Designing a nanobody against a putative glycosyl transferase

A phenylalanine on one of the target's helices offers a binder a flat, greasy ring to lean on, with charged side chains nearby. The target is a putative glycosyl transferase from Enterobacteriaceae, and our binder is a nanobody of 117 residues.

Target sequence: MKLLFNFLYRNLKRCIFRLLIRHYFPCDLSIISSNCIGTRLYQSADKKYLSPTINLWMPPADFLKFSCNLEFYIQQELLITNNKQFQYPCGRLGDITLHFQHYKNFEVAKKKWDERKDRINWDKILFIFTDRDGATIDSLVKMADVSKNVFVFCSSKKRNSIKRHENIIFIRSKENSIGDLYTNYDELLFKFPFIRFSKI

Starting nanobody: EVQLVESGGGLVQPGGSLTLSCAASGFTTNFLLVAWYRQAPGKKRELVAFIDLFGSIEYMDSVKGRFTISRDNAKNSVYLQMNSLRAEDTAVYYCAARARREEHLSWGQGTLVTVSS

Predicted complex (target, then binder):
Amino acid sequence: MKLLFNFLYRNLKRCIFRLLIRHYFPCDLSIISSNCIGTRLYQSADKKYLSPTINLWMPPADFLKFSCNLEFYIQQELLITNNKQFQYPCGRLGDITLHFQHYKNFEVAKKKWDERKDRINWDKILFIFTDRDGATIDSLVKMADVSKNVFVFCSSKKRNSIKRHENIIFIRSKENSIGDLYTNYDELLFKFPFIRFSKI
Amino acid sequence: EVQLVESGGGLVQPGGSLTLSCAASGFTTNFLLVAWYRQAPGKKRELVAFIDLFGSIEYMDSVKGRFTISRDNAKNSVYLQMNSLRAEDTAVYYCAARARREEHLSWGQGTLVTVSS
Repeated sequence: MKLLFNFLYRNLKRCIFRLLIRHYFPCDLSIISSNCIGTRLYQSADKKYLSPTINLWMPPADFLKFSCNLEFYIQQELLITNNKQFQYPCGRLGDITLHFQHYKNFEVAKKKWDERKDRINWDKILFIFTDRDGATIDSLVKMADVSKNVFVFCSSKKRNSIKRHENIIFIRSKENSIGDLYTNYDELLFKFPFIRFSKI
Repeated sequence: EVQLVESGGGLVQPGGSLTLSCAASGFTTNFLLVAWYRQAPGKKRELVAFIDLFGSIEYMDSVKGRFTISRDNAKNSVYLQMNSLRAEDTAVYYCAARARREEHLSWGQGTLVTVSS
């Protein structure tokens, strides 16, 4: 009984979040994200991807480099890297590494990257970063200042270690980094900055 | 608000060296990116080198090994050391920077470098 009630209640919250995000989603928004959170926002809003950072992740330090000089890195040729530690293809843009975690092979990943990078709306860019994948406190703080339109989601466990910043959004978590924020609809409904998002 | 002033351009012979300087009024550790661009007559402006917010450095392929970008925060200055200069390096060189929370580069007025016998 309690498990079924929690399941139904969570599904209701998911539906409410999807309606809100669809309603507030800016026209022609390009989301540049360090992991799949941007992909999931596009999917939740049923919007066409206007970004190359889809179904992939970057190491935090590499995402910072990418974000600080997006135009330079977008112009670099995506080259294959041979990393036998992973069951998915990896690529390289100059000195940064891309993990195409949800792609079958590099040829598919490169085709999608090359197509989607041309869809960037340079007048409407939102950067999204999280404290996952070993992001340091320093990287979270630096990323918050990369642009005026940045959302940095991190665990509330870090609240006393980070000076308050309008672009840093604390998510209640039992862990020192956020988990899958995408399924945490209580925190999304309460913490996601819908109004700021809509005004981008 | 931020002003960038380049200096150090001039006429130099092939194989020679030249150091460009860029002084920033109000230049601090707040810049996310500092860069040198160049534009040859009749060509598009191109990125020559940059230093990002981590101090990581990249160069265009044609200048790797010959040019060195650096900065001196105490002097609020950015430098481009150009060695083994070639005629194809002839261009107006621009200092550029992107401040924290800014979406656009701030540009200097440029300094001419001419490599000619």

Every structure and every change in binding here is computed, and none is measured at the bench. Numbering runs sequentially along each chain and follows no antibody scheme. Each round edits the best binder so far, which we call the parent.

1. Binder Glu58, in CDR2, rests on that ring, target Phe72, close to target Asp95. Is the predicted effect of Glu58 to Gln on affinity positive, negative, or null? Positive, and this becomes the parent. Gln58 hydrogen-bonds to Asp95, so the likely gain comes from replacing repulsion between two acids with a favorable polar contact.

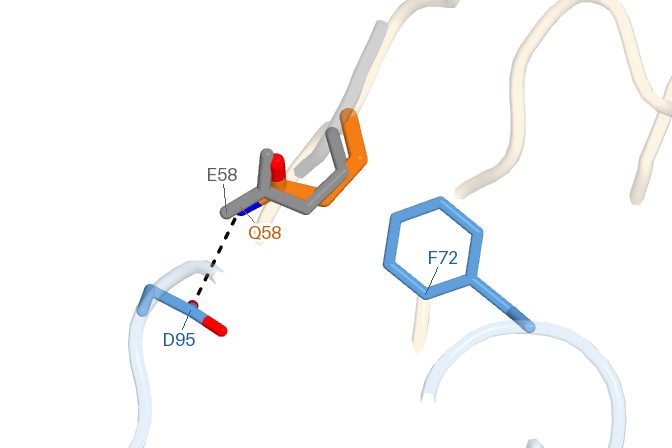
Glu58 to Gln beside target Phe72 and Asp95, with the old side chain gray, the new one orange and target residues blue. Dashes in these pictures mark polar contacts in a single prediction; the discussion ignores those that don't recur across predictions.

2. Binder Phe54, also in CDR2, lies against target Leu64 and Lys65. Would Phe54 to Val make a stronger or a weaker candidate? Neither; the two are predicted to be about equivalent, and the parent stays. Val54 keeps the Lys65 contact and binder Leu53 takes over Leu64, which may compensate for the missing ring. Binder Arg98 loses a hydrogen bond to the backbone of target Ser67.

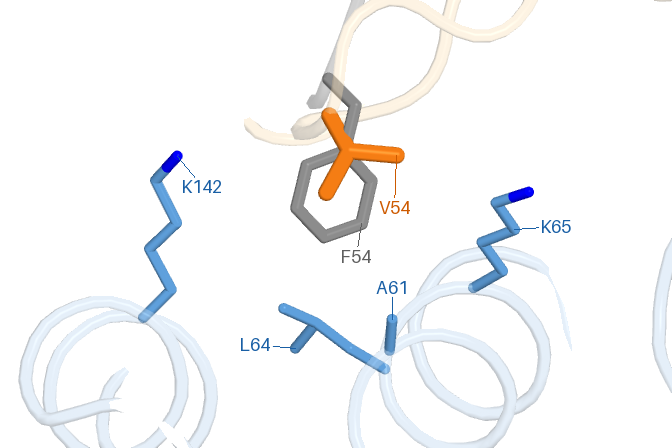
Phe54 to Val near target Leu64, Lys65 and Lys142.

3. Take the same ring, on target Leu64 and Lys65. What is the expected affinity change for Phe54 to Asp? A large decrease, with no reliable placement of the binder. Since valine is tolerated, the trouble is probably the cost of pressing a charge against a nonpolar patch.

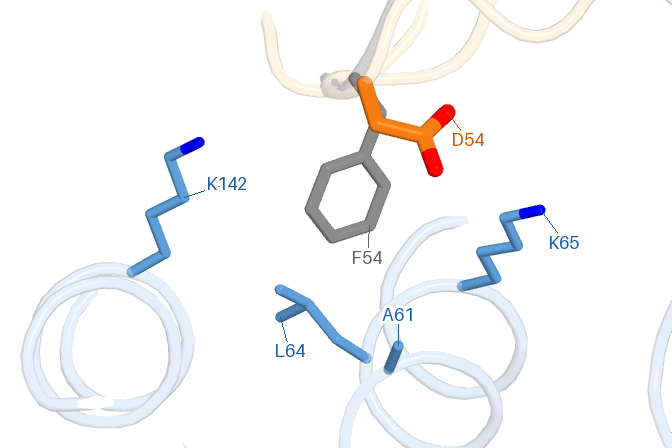
Phe54 to Asp near target Leu64, Lys65 and Lys142.

4. Binder Ser56 in CDR2 grazes target Asp95, and Arg100 in CDR3 leans on target Asp145. Where does Ser56 to Asn with Arg100 to Lys stand relative to the parent? Ahead in predicted binding, and both edits carry forward. Asn56 meets target Lys65 and hydrogen-bonds to target Tyr73, while Lys100 stays on Asp145. Nearby, binder Phe54 trades target Lys65 for Cys68 and Lys142, and binder Phe50 reaches target Asn69. The longer reach of the amide plausibly helps, but neither edit is tested alone.

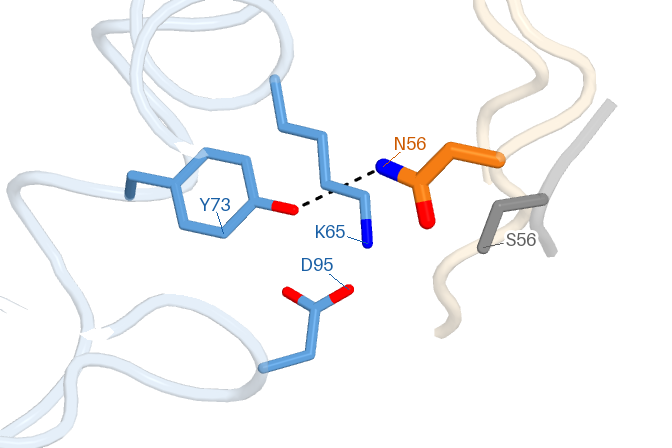
Ser56 to Asn with target Lys65, Tyr73 and Asp95.

5. In CDR3, Arg98 hydrogen-bonds to the target backbone at Cys68 and Val146. Binder Arg101 forms salt bridges with target Asp145 and Glu166 and a hydrogen bond with His165. Which way does predicted affinity move with Arg98 to Phe and Arg101 to Lys? Steeply downward, and no trustworthy complex emerges. Lysine keeps its charge, but phenylalanine's side chain cannot donate hydrogen bonds, which may be the greater loss.

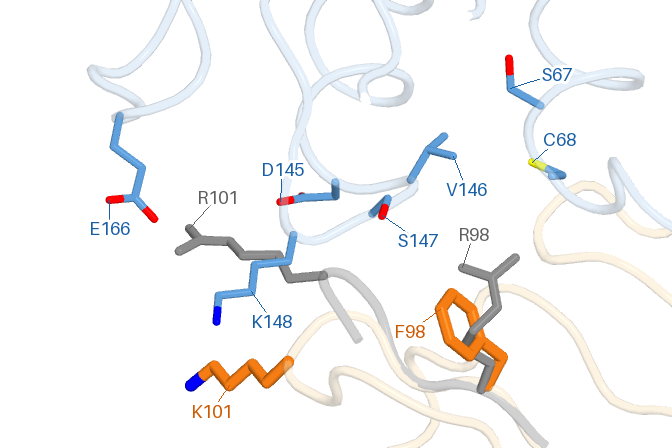
Arg98 to Phe and Arg101 to Lys, laid onto the parent's pose near target Cys68, Asp145, Val146 and Glu166.

6. Imagine those same arginines, one on the target's backbone and one on its acids, edited as Arg98 to Trp and Arg101 to Thr. How would affinity compare? It is predicted to be far lower than the parent's. The binding arrangement is uncertain, so we can only infer that a bulky ring and a short alcohol poorly replace two long, charged donors.

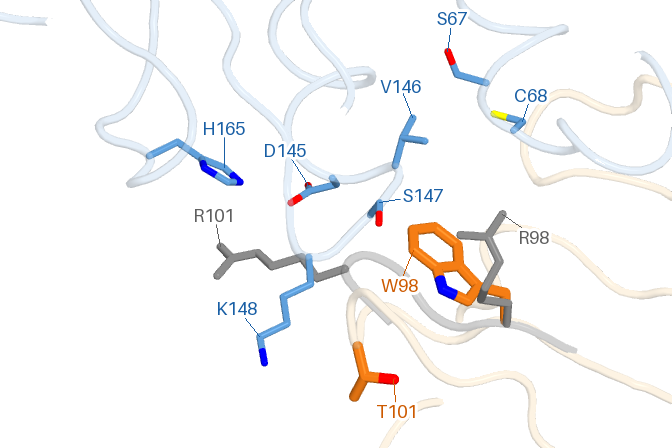
Arg98 to Trp and Arg101 to Thr, laid onto the parent's pose near target Cys68, Asp145, Val146 and His165.

7. Binder Gln58 touches target Phe72 and bonds to Asp95, while Arg98 holds the target backbone. Is the modelled effect of Gln58 to Trp with Arg98 to Tyr positive, negative, or null? Strongly negative, with no dependable pose. Both edits put large rings where polar groups make specific bonds, and either could be responsible.

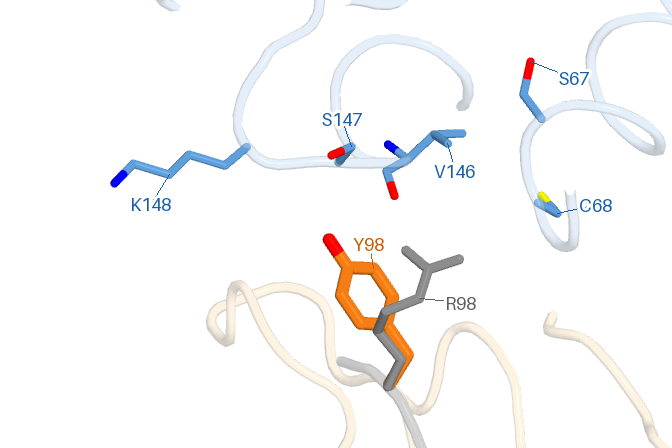
Arg98 to Tyr, laid onto the parent's pose near target Ser67, Cys68 and Val146.

8. In CDR3, Lys100 sits against target Asp145, and Glu103 lies along target Lys148 and hydrogen-bonds to Asn149. Would Lys100 to Tyr with Glu103 to Thr be a stronger or a weaker candidate? Much weaker, by prediction. Tyr100 still meets Asp145, but Thr103 only brushes target Trp122, Ser147 and Lys148. The loss may reflect a missing positive charge beside Asp145, poorer contact from threonine, or both.

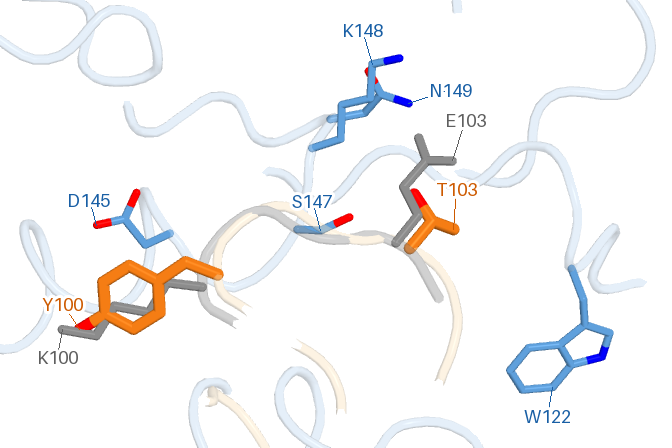
Lys100 to Tyr and Glu103 to Thr with target Asp145, Lys148 and Asn149.

9. Binder Asp52 in CDR2 touches target Cys68, whose backbone accepts a hydrogen bond from binder Arg98. What affinity change do we expect from Asp52 to Tyr with Arg98 to Leu? A large decrease, and the binder cannot be placed with confidence. Leucine's side chain offers no hydrogen bonds, and tyrosine may crowd the same spot.

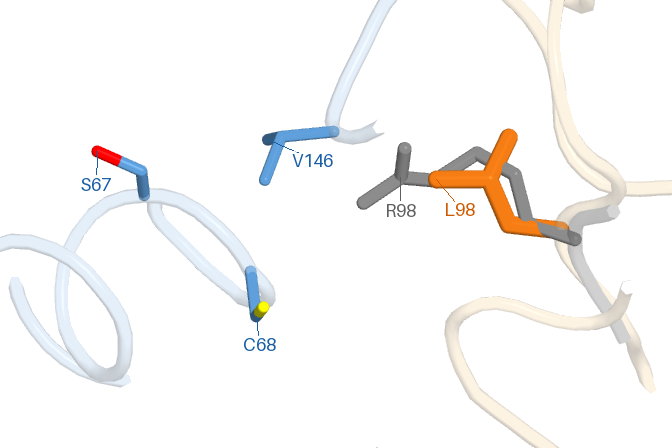
Arg98 to Leu, laid onto the parent's pose near target Ser67, Cys68 and Val146.

10. Binder Leu53 in CDR2 has no steady partner in this parent, while Gln58 engages target Phe72 and Asp95. Where does Leu53 to Tyr with Gln58 to Ile stand in predicted binding? Behind the parent. Tyr53 reaches target Lys142 and Ile58 still covers Phe72, but the hydrogen bond to Asp95 is gone. That bond seems to be worth more than the added packing.

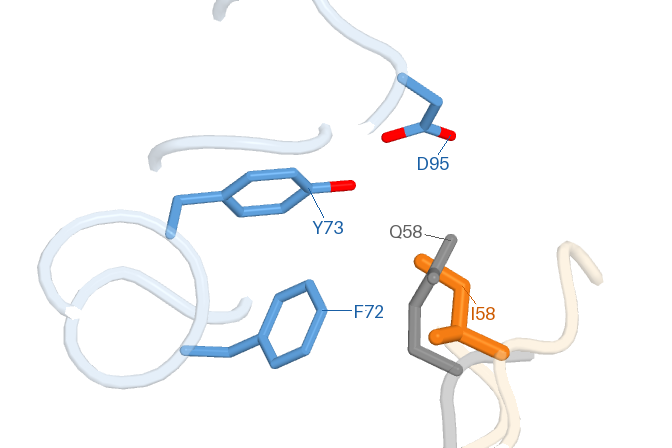
Gln58 to Ile with target Phe72, Tyr73 and Asp95.

11. Binder Leu32, in CDR1, nestles against target Cys68 and Val146. In which direction does computed affinity move with Leu32 to Ile? Sharply upward, giving us a new parent. Ile32 touches the same residues, so the contacts do not explain the gain. Branching nearer the backbone may simply fit this nonpolar spot better.

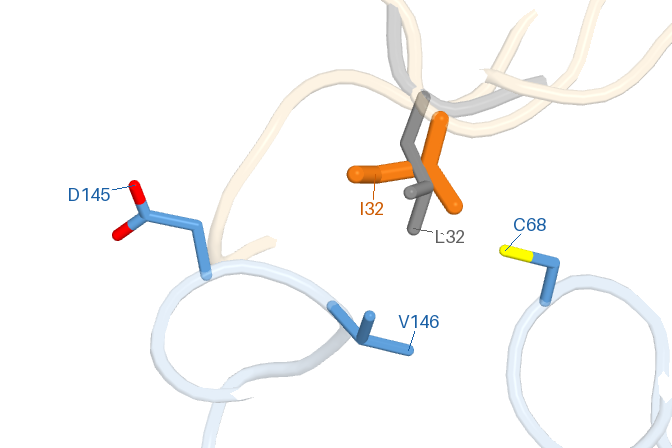
Leu32 to Ile with target Cys68, Asp145 and Val146.

12. Binder Gly55 in CDR2 makes no lasting contact. Arg101 pairs its backbone with those of target Asp145 and Lys148, rests on His165 and forms a salt bridge with Glu166. How would a version with Gly55 to Asp and Arg101 to Gly compare? Its predicted affinity is lower. Asp55 finds no steady partner, and Gly101 keeps only the backbone bond to Asp145. Losing arginine's contacts is a likely cause, though the edit at 55 may contribute.

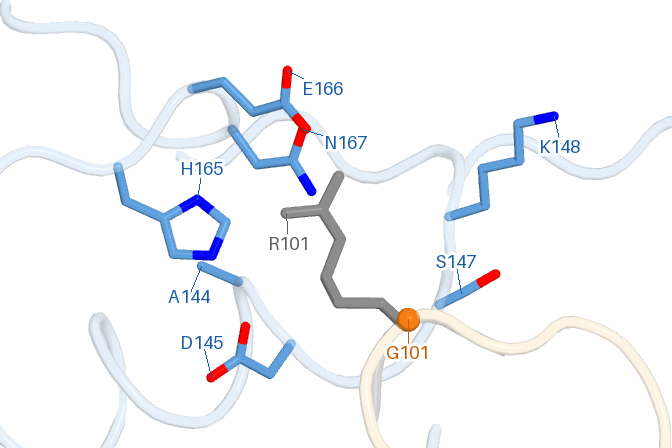
Arg101 to Gly with target Asp145, Lys148, His165 and Glu166.

13. Binder Leu53 now touches target Lys142, and Glu103 lies on target Lys148. Is the predicted effect of Leu53 to Ile with Glu103 to Asn positive, negative, or null? About null, so the parent stays. Ile53 only skims target Cys68 and Lys142, while Asn103 hydrogen-bonds to target Ser147 and the Lys148 backbone. The new bonds may roughly replace the old contacts.

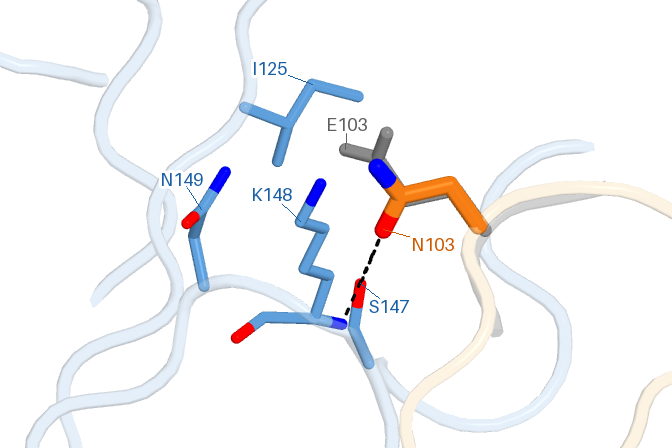
Glu103 to Asn with target Ser147, Lys148 and Asn149.

14. Binder Phe54 fits against target Leu64, Cys68 and Lys142, and Arg98 still bridges the target backbone at Cys68 and Val146. Would Phe54 to Trp with Arg98 to Met be a stronger or a weaker candidate? Far weaker, the prediction says, and it yields no credible pose. Methionine is long and flexible but lacks arginine's donors, and tryptophan may also be too large.

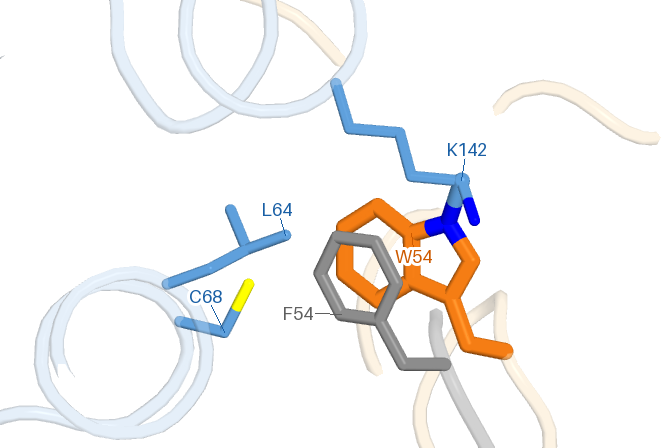
Phe54 to Trp with target Leu64, Cys68 and Lys142.

15. Return to binder Glu103, on target Lys148. What is the expected affinity change for Glu103 to Asn alone? None to speak of, and the parent is kept. Asn103 again bonds to target Ser147 and the Lys148 backbone, and binder Ile32 gains contact with target Asp145. The negative charge appears dispensable when other polar contacts replace it.

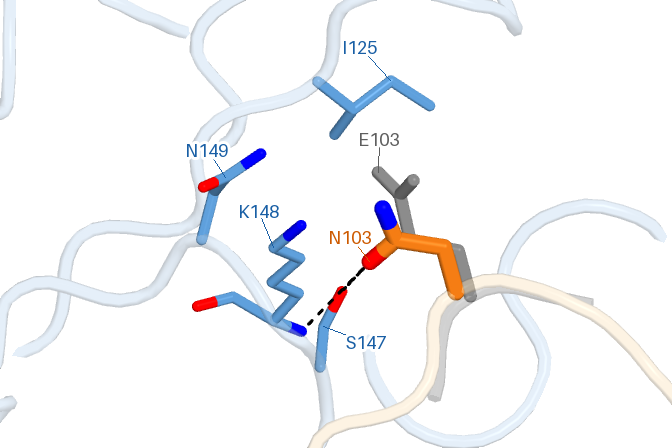
Glu103 to Asn with target Ile125, Ser147, Lys148 and Asn149.

16. Binder Arg98 bonds to target Cys68 and Val146, and Arg101 engages target Asp145, Lys148, His165 and Glu166. Where does Arg98 to His with Arg101 to Trp stand against the parent? Far behind in predicted binding, with no reliable complex to inspect. Histidine is probably too short to span both backbone sites, and tryptophan cannot form the salt bridge.

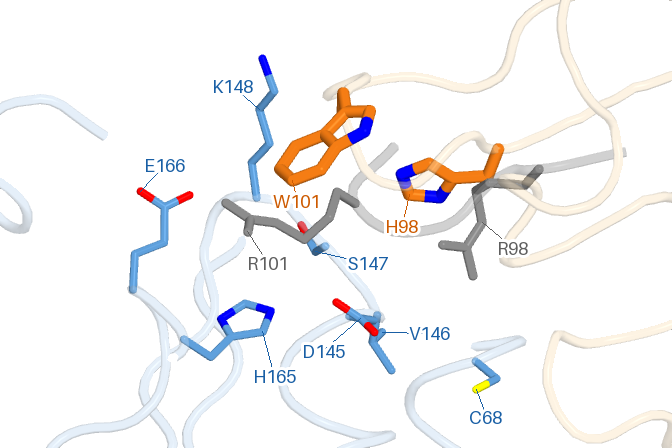
Arg98 to His and Arg101 to Trp with target Cys68, Asp145, Val146 and Glu166.

The best design is the parent made in round 11. It carries Leu32 to Ile, Ser56 to Asn, Glu58 to Gln and Arg100 to Lys, has a confidently modelled interface, and is predicted to bind far better than the start.

Final nanobody: EVQLVESGGGLVQPGGSLTLSCAASGFTTNFILVAWYRQAPGKKRELVAFIDLFGNIQYMDSVKGRFTISRDNAKNSVYLQMNSLRAEDTAVYYCAARAKREEHLSWGQGTLVTVSS

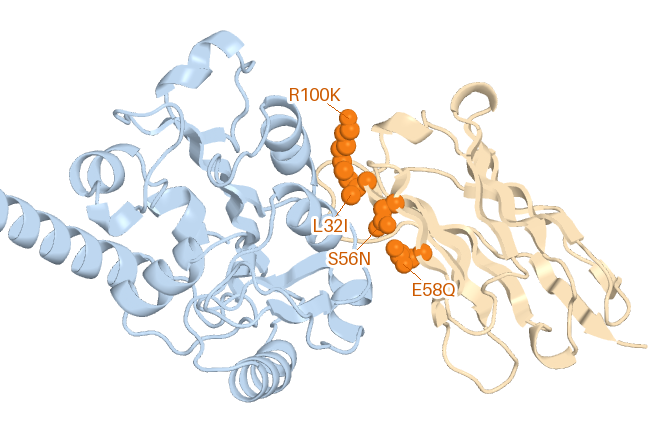
The final complex, with the target pale blue, the binder pale orange and side chains that differ from the start as orange spheres.

So what does this target want? The predictions favor nonpolar side chains on its helices: binder Ile32 against target Cys68 and Val146, phenylalanine or valine at binder position 54, and the unedited binder Leu47 and Phe50 on target Phe72. Beside these they favor neutral amides, with binder Gln58 bonding to target Asp95 and binder Asn56 to target Tyr73.

In CDR3 they favor Arg98 bridging the target backbone, with Lys100 and Arg101 facing target Asp145 and Glu166. Every variant lacking Arg98 fares far worse, although each carries a second edit, so its importance remains an inference. Binder position 103 accepts glutamate or asparagine, and position 53 appears to accept leucine or isoleucine. The predictions argue against acids at binder positions 54 and 58, and against trading the hydrogen-bonding side chains at 58, 98 and 101 for greasy bulk.